Redesigning a minibinder against DNA polymerase III subunit gamma/tau

A phenylalanine on one of the target's helices touches two helices of the starting binder at once. Elsewhere the site offers a leucine-rich helical surface and a tail of alternating acidic and hydrophobic residues. The target is DNA polymerase III subunit gamma/tau from Flavobacteriales, possibly just one domain, and the minibinder has 94 residues in four helices. Structures and binding changes alike are computed, reflecting a model's judgment of each interface rather than any measurement.

Target sequence: MVNNDISKSKILGNESNFTQGDLEKCWNIYYNIKIQNKEFNMASLLKLNKPIKNNNDIKYTVMSDINKKELEDELPKLLKYIRNSLKNDFIEVKIDSNNSIKKNVLFTPSEKFEKLIELNPLLEILRKKLDLDY

Starting binder: GMSPEERRKEFLREVIVEFFDELMEEIAGNPELVRELRGRLERFLRDYARERSRILANLLIMEFLYNLVTNVQLAGVTNIEEILDRVMERVRRR

The predicted pose of the binder on its target:
């Protein structure tokens, strides 16, 4: 194990292992904090998907650039919380969006409709009332 | 006159705005949330006006409704379907 003072001036931090399940629990607790504080818009963004870990790197995919920008604004607080909770100061979080990839479409319109309805089933009722085909 | 598709698009815009306004009354006790959601409405209205594809315009509505409805549900609103029914009937009668 090499501690590198020079390349990471605050490197003497923790690097505990954590599981995907540990990450999901920590993420859900942060969500509940937002609910308790009545920060409902941020809470809804944290429920759009599940964070995916690859070692210390976490990827969270959202559906639009607006969602991405809002989450990126929150990221300093969220990242601090995750690092403290999982005792790992080397964790990084990357927010990706479907709309930020102009040359590659991650979801078709039909897939986006189906995902939104999965996340909130009331939307199917509203879609039918408004006669919104896809 | 307006084409059938233009009339449909205008009908949906009117319904969404009035639906939004009625939902904001239900959460008037959370003015910060109202301000955040109104900002999203303003962006939606601009994007919706420009979108010429029926399917993509419908997707804009669904993305907007997802954010709106999920937020007001978290804020405790339960009569969302009733509000939409009432708004749609009112707009149709015009």
């Amino acid at each position: 194990m090499v501690n590198n003072d020079i390349s990471k001036s605050k490197i003497l931090g923790n690097e505990s292992n954590f599981t995907q399940g540990d990450l999901e629990k920590c993420w859900n607790i942060y969500y509940n904090i937002k609910i308790q504080n009545k920060e409902f818009n941020m809470a809804s963004l944290l429920k759009l998907n599940k964070p995916i870990k690859n070692n210390n790197d976490i990827k969270y995919t959202v559906m639009s650039d607006i969602n991405k920008k809002e989450l990126e604004d929150e990221l300093p607080k969220l990242l601090k919380y995750i690092r403290n909770s999982l005792k790992n100061d080397f964790i990084e979080v990357k927010i990706d969006s479907n709309n930020s990839i102009k040359k590659n479409v991650l979801f078709t319109p039909s897939e986006k409709f189906e995902k939104l309805i999965e996340l909130n089933p009331l939307l199917e009722i509203l879609r039918k009332k408004l006669d919104l085909d896809y | 006159g307006m084409s059938p598709e233009e009339r449909r698009k205008e009908f949906l815009r009117e319904v969404i705005v009035e639906f939004f306004d009625e939902l904001m009354e239900e959460i008037a006790g959370n003015p910060e949330l109202v301000r955040e959601l109104r900002g999203r409405l303003e962006r939606f209205l601009r994007d919706y006006a420009r979108e010429r594809s029926r399917i993509l315009a419908n997707l804009l509505i669904m993305e907007f409704l997802y954010n709106l409805v999920t937020n007001v549900q978290l804020a405790g609103v339960t009569n969302i379907e009733e509000i939409l029914d009432r708004v749609m009937e009112r707009v149709r009668r015009r």

Each design is built on the running best, initially this starting binder. Substituted residues are always the binder's, and the partners they touch are the target's.

The first design combines Leu33His, Arg54Met and Leu84Asp. Leu33 on helix 2 touches that phenylalanine, Phe40; Arg54 on helix 3 pairs with Asp133; Leu84 on helix 4 lies against Leu126, Lys129 and Leu130. In the modelled complex, the variant binds about as favorably as the start, which stays the running best. His33 still meets Phe40, Met54 loses the salt bridge, and Asp84 keeps only Leu126. The contacts do not explain why these losses are tolerated.

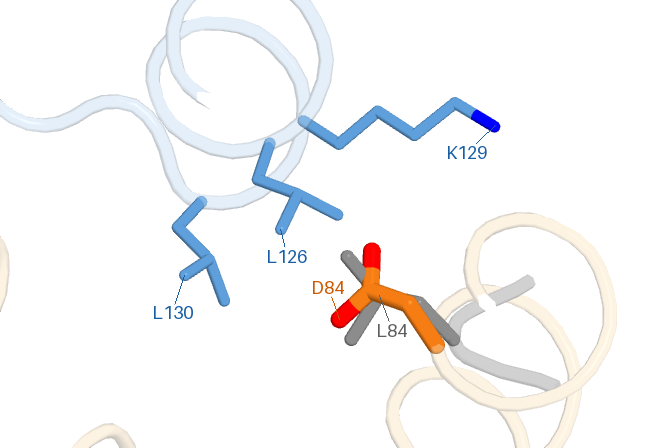
Leu84Asp, with the old side chain gray, the new one orange, and target Leu126, Lys129 and Leu130 blue. Only one of the repeated predictions is pictured each time, with dashes for its possible hydrogen bonds; only those that persist from model to model count as bonds in the text.

Next come Asn58Glu, Thr70Ile and Glu81Thr. On helix 3, Asn58 touches Leu132 and hydrogen-bonds to Asp133's backbone and side chain, while Thr70 bonds to Asn120. On helix 4, Glu81 touches Ile125 and pairs with Lys129. Predicted binding drops. Glu58 loses the side-chain bond, Ile70 trades Asn120 for Ser44, and Thr81 touches Lys129 without a salt bridge. Lost polar contacts or an acid beside Asp133 could be responsible.

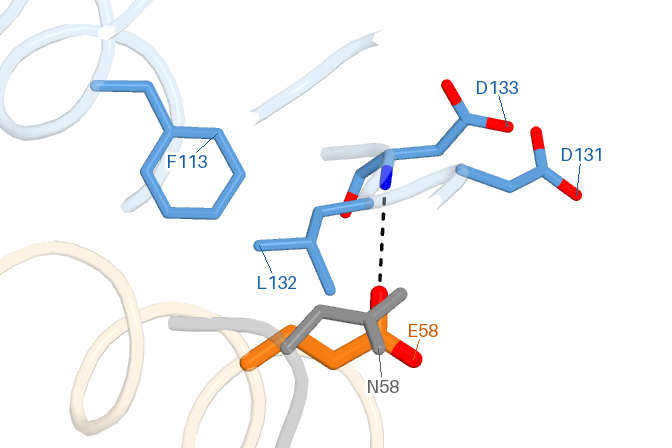
Asn58Glu beside target Phe113, Asp131, Leu132 and Asp133.

Arg54Tyr, Ile55Ala and Asn58Gln all face the target's tail, where Arg54 and Asn58 engage Asp133 and Ile55 touches Asp133, Tyr134 and nearby Pro109. For predicted binding, the set is neutral. Tyr54 and Ala55 make no lasting contact, but Gln58 retains Leu132 and the backbone bond to Asp133, which may suffice to hold the tail.

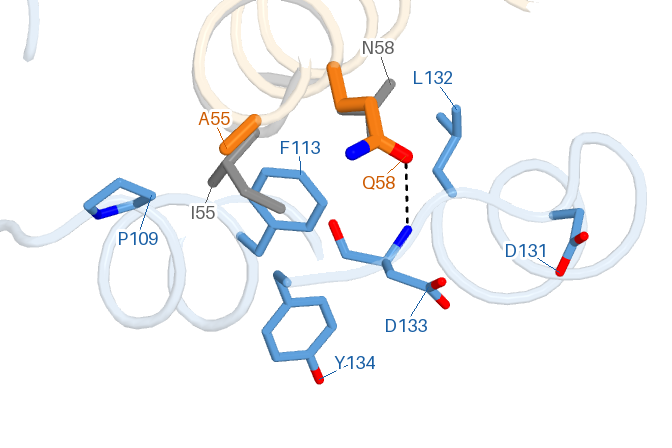
Asn58Gln and Ile55Ala near target Pro109, Leu132, Asp133 and Tyr134.

Another design joins Asn58Gln and Ile55Asn, at the same tail contacts, with Glu36Ala on helix 2, where Glu36 only grazes Asn41. It is predicted to bind about as well as the running best. Ala36 and Asn55 find no stable partner, and Gln58 behaves as before, again suggesting that the isoleucine is dispensable.

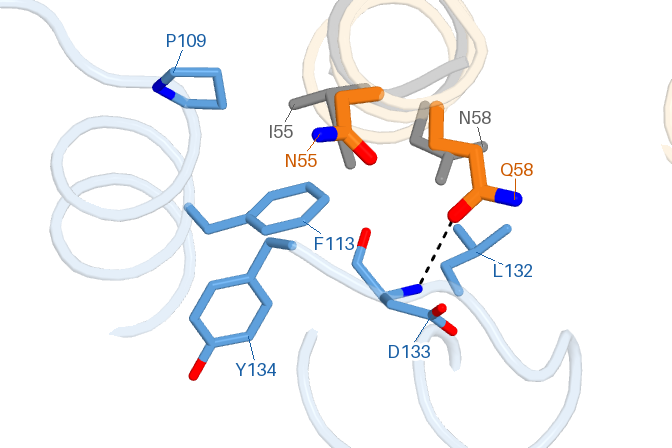
Asn58Gln and Ile55Asn near target Pro109, Leu132, Asp133 and Tyr134.

Leu84Phe alone enlarges the side chain facing Leu126, Lys129 and Leu130. Binding holds steady in the model, so the start remains the running best. The ring keeps those partners. Binder Val15 and Phe19 now reach target Leu130 and Leu126, while binder Asp85 and Met88 lose their packing against Lys129, so gains and losses may cancel.

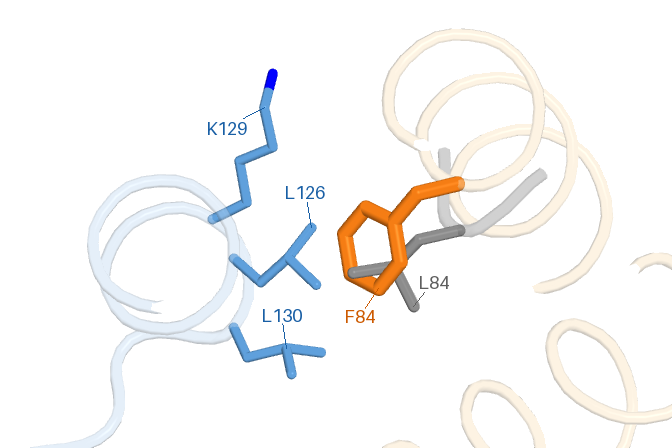
Leu84Phe against target Leu126, Lys129 and Leu130.

Leu84Phe is then combined with Asn67Phe and Leu74Phe on helix 3. Binder Asn67 scarcely reaches Asn41 and Ser44, and Leu74 rests on Ile35 and Phe40. The combination is predicted to benefit binding and becomes the running best. Phe67 meets Ser44, Leu45, Leu48 and the target's own Asn67, Phe74 adds Tyr31, Ala43 and Ser44, and Phe84 sits as before. The helix 3 rings probably cover a largely nonpolar surface that smaller side chains left underfilled, though neither is tested alone.

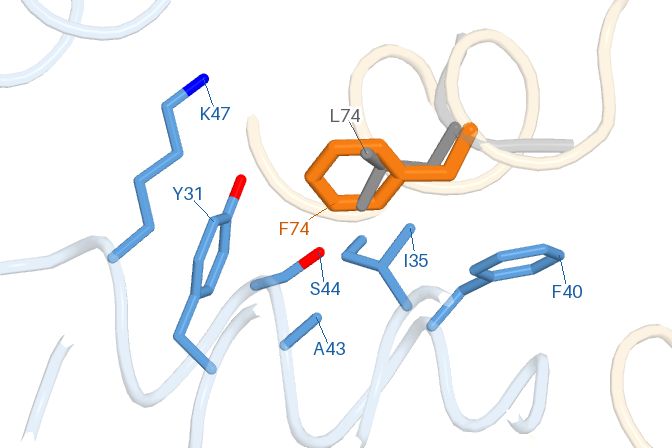
Leu74Phe among target Tyr31, Ile35, Phe40, Ala43, Ser44 and Lys47.

On this background, Arg54Met replaces the arginine paired with Asp133. The modelled variant binds about as favorably as the running best. Met54 has no stable partner, and binder Asn58 loses its bond to the Asp133 side chain. That carboxylate may be about as well satisfied by water.

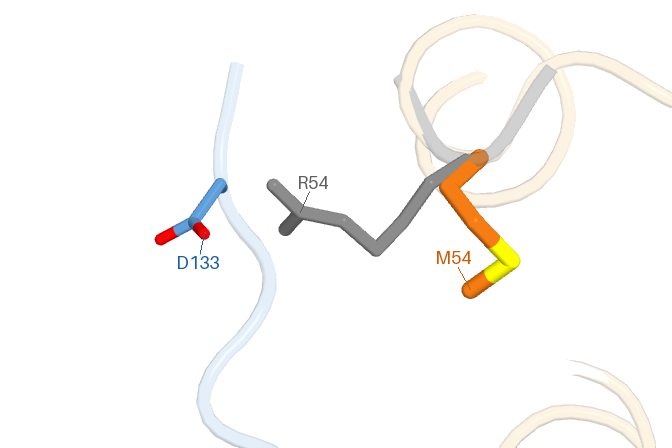
Arg54Met beside target Asp133.

Ile55Val trims a carbon from the side chain touching Asp133 and Tyr134. Computed binding holds steady. Val55 merely brushes Pro109, Phe113 and Tyr134, which, with the alanine and asparagine results, suggests that packing here contributes little.

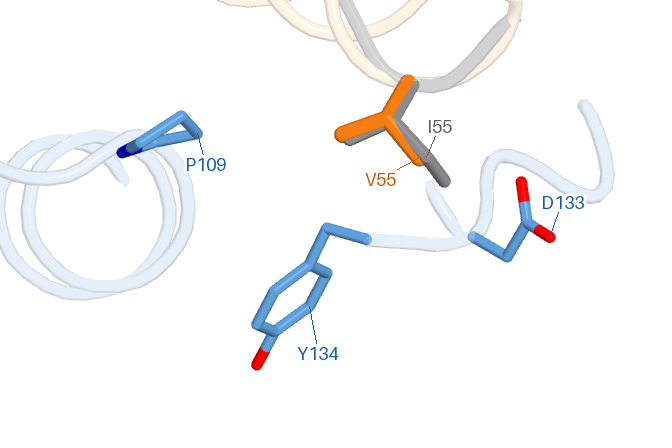
Ile55Val near target Pro109, Asp133 and Tyr134.

Pro4Ala changes the beginning of helix 1, where the proline has no regular target contact. As far as modelled binding goes, it is neutral. The alanine makes no contact either, presumably being too distant to matter.

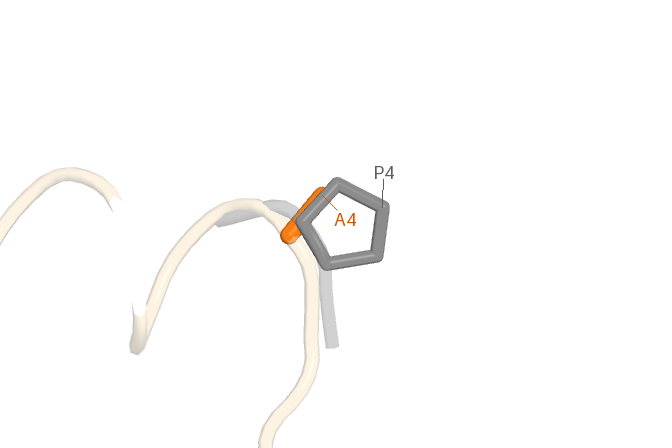
Pro4Ala, with no target residue close enough to draw.

Asn58Asp, Met62Leu and Val69Phe run along helix 3. Asn58 holds Leu132 and Asp133; Met62 nestles among Phe113, Ile117, Leu123, Arg127 and Leu132; Val69 touches Leu122 and Leu123. This design is predicted to bind less favorably than the running best. Asp58 keeps the backbone bond but puts its charge close to Asp133, Leu62 loses Ile117 and Leu123, and Phe69 adds Leu126. Repulsion would fit the earlier Glu58 design, and branched leucine may lack methionine's reach, but the effects cannot be separated.

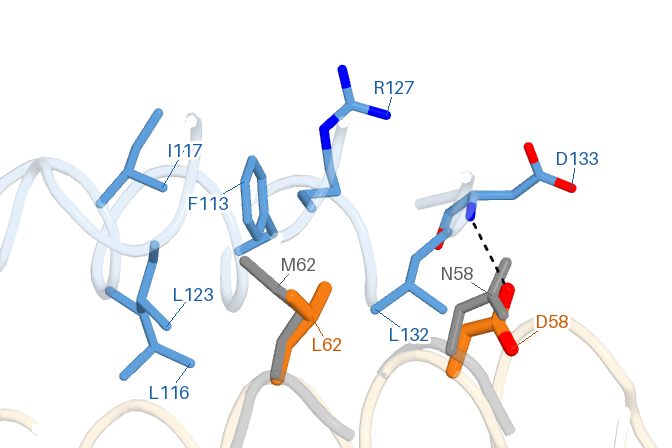
Met62Leu and Asn58Asp among target Phe113, Ile117, Leu123, Arg127, Leu132 and Asp133.

Asn71Phe replaces a helix 3 residue that touches Phe40 and hydrogen-bonds to Ser44 and the Asn41 backbone. Binding falls, according to the model. The ring lies against Phe40 and Asn41 but makes neither bond, and binder Glu63 loses a salt bridge to target Lys112. This spot apparently suits a small hydrogen-bonding group better than added bulk.

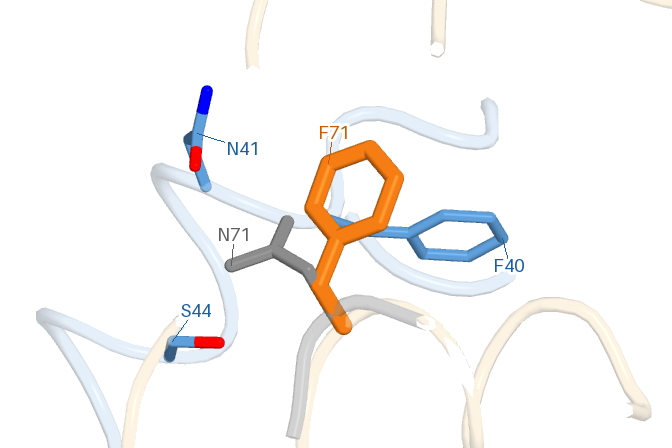
Asn71Phe beside target Phe40, Asn41 and Ser44.

Phe19Gln puts an amide on helix 1 where a ring touches Leu126. The predicted effect on binding is neutral. Gln19 loses that contact, while binder Met88 gains one with target Leu130, perhaps compensating. The binder's Glu63 bridge disappears here too, so its loss alone is unlikely to explain the previous result.

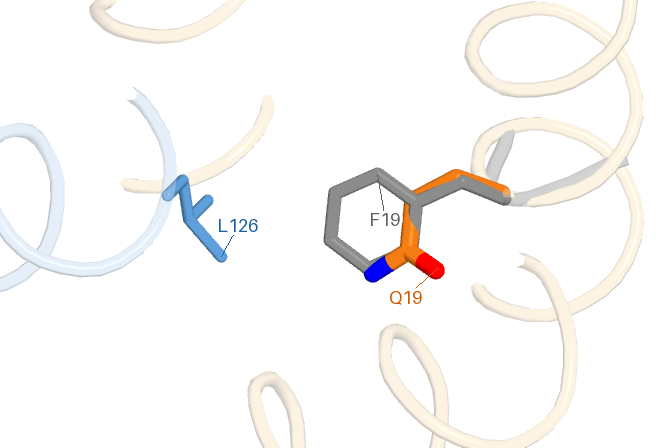
Phe19Gln near target Leu126.

Asn30Asp adds a negative charge in the loop before helix 2, where Asn30 just skims Phe40. The variant is computed to bind more favorably than the running best and replaces it. Asp30 also only skims Phe40, so the contacts do not explain the gain, though longer-range electrostatic attraction is possible.

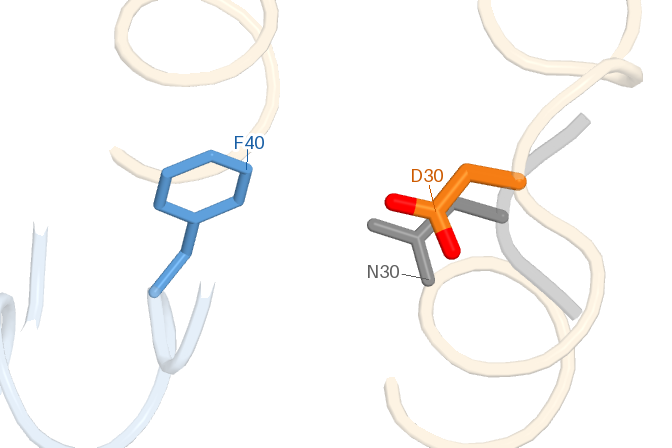
Asn30Asp near target Phe40.

Arg8Gly, Glu36Ile and Arg40Asn come together. Arg8 on helix 1 bonds to the Asp131 backbone; on helix 2, Glu36 and Arg40 now both hydrogen-bond to Asn41, and Arg40 also pairs with Glu70. Predicted binding stays about level. Gly8 loses contact, Ile36 leans on Asn41, and Asn40 keeps the hydrogen bond without the salt bridge. The lost interactions may be peripheral ones that compete with water.

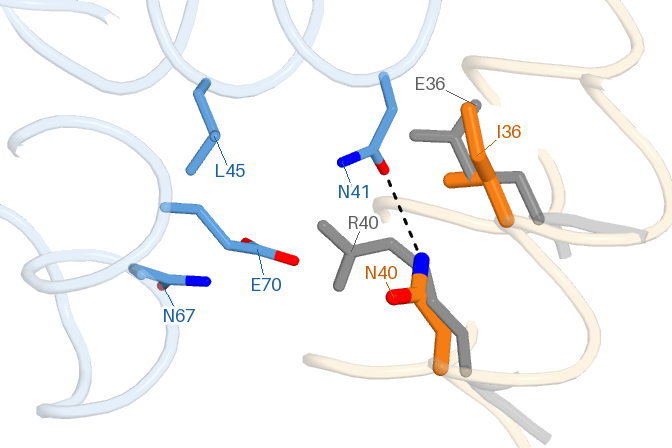
Arg40Asn and Glu36Ile near target Asn41, Leu45, Asn67 and Glu70.

Leu12Val shortens a helix 1 side chain resting on Leu130 and Leu132. For computed binding, the substitution is neutral. Val12 no longer reliably reaches either leucine, suggesting that other binder residues cover them adequately.

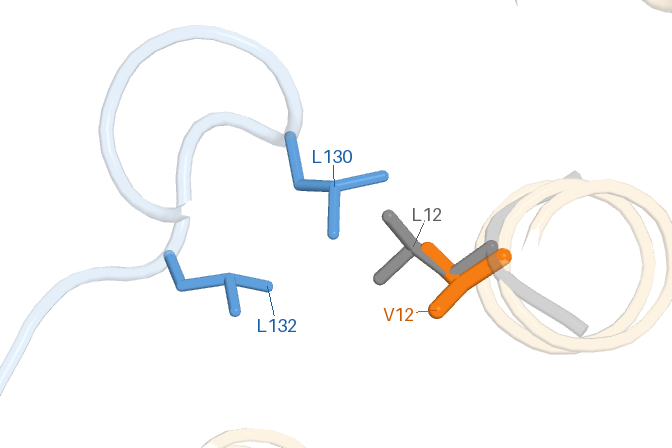
Leu12Val near target Leu130 and Leu132.

Leu33Ala cuts back the helix 2 leucine lying against Phe40. The design is predicted to bind more favorably than the running best and is carried forward. Ala33 hardly reaches Phe40, but binder Asp30 now forms a salt bridge with target Lys38. Less bulk may let the loop settle closer, which would fit the lack of gain in the design carrying the larger His33, although that design also lacked Asp30.

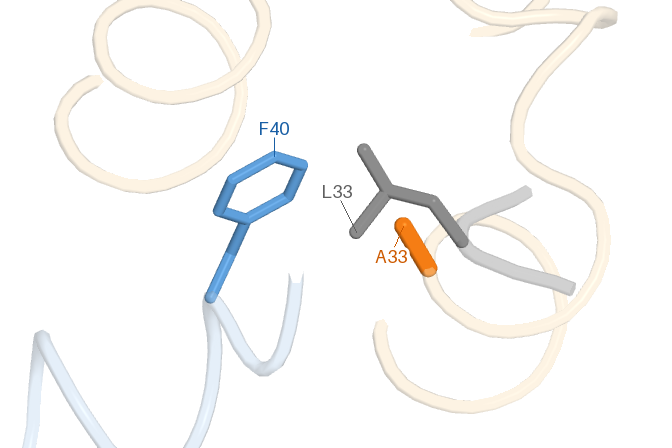
Leu33Ala beside target Phe40.

Phe84Leu restores the original residue where the ring contacts Leu126, Lys129 and Leu130. Modelled binding drops, so Phe84 stays. Leucine keeps the same partners and helix 4 gains some packing, but binder Val15 loses target Leu130, binder Leu65 loses target Leu126, and the Asp30 bridge to Lys38 opens. Since phenylalanine alone and aspartate in combination were tolerated without gain in the starting binder, the ring's value probably depends on the other substitutions.

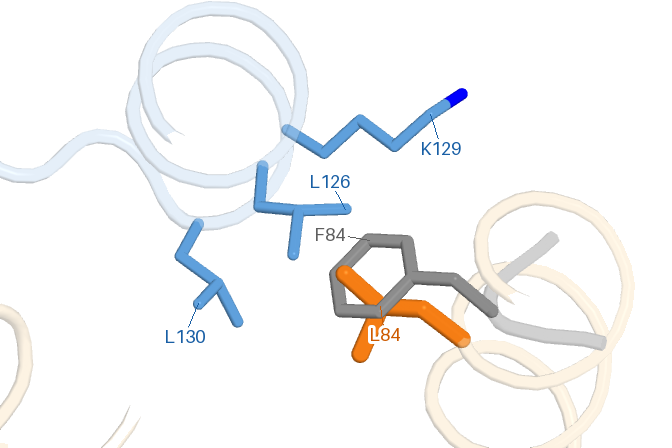
Phe84Leu against target Leu126, Lys129 and Leu130.

The best design overall carries Asn30Asp, Leu33Ala, Asn67Phe, Leu74Phe and Leu84Phe. It is predicted to bind far better than the start, and its interface is modelled with confidence.

Final binder: GMSPEERRKEFLREVIVEFFDELMEEIAGDPEAVRELRGRLERFLRDYARERSRILANLLIMEFLYFLVTNVQFAGVTNIEEIFDRVMERVRRR

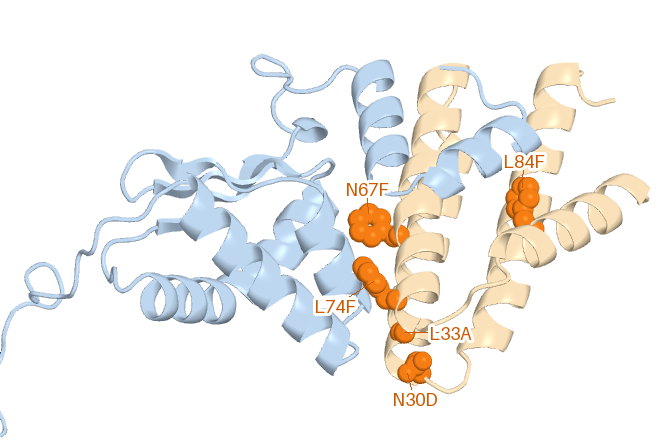
The final complex, with the target pale blue, the binder pale orange and the side chains that differ from the start as orange spheres.

Against this target, the predictions favor a long, mostly hydrophobic face on binder helix 3. Leu59, Met62 and Tyr66 cover the target surface around Phe113, Leu116 and Leu123, though none is tested alone. Aromatic rings at binder positions 67 and 74, favored as part of a set, extend that face over target Tyr31, Phe40, Ser44 and Leu45. In the final background, a ring at 84 is also preferred against target Leu126, Lys129 and Leu130. Near target Phe40, the predictions favor finer chemistry from the binder: a hydrogen-bonding asparagine at 71, a small side chain at 33, and an acid at 30 within reach of target Lys38.

They argue against a bulky ring at binder position 71 and, less certainly because those substitutions came in groups, against an acid at 58 beside target Asp133, where a neutral amide fits. The same caution applies to shortening the binder's Met62, enlarging Val69 or removing the polar contacts of Thr70 and Glu81. Binder positions 8, 12, 19, 36, 40, 54 and 55 give up contacts at little predicted cost, and look like the places with most freedom.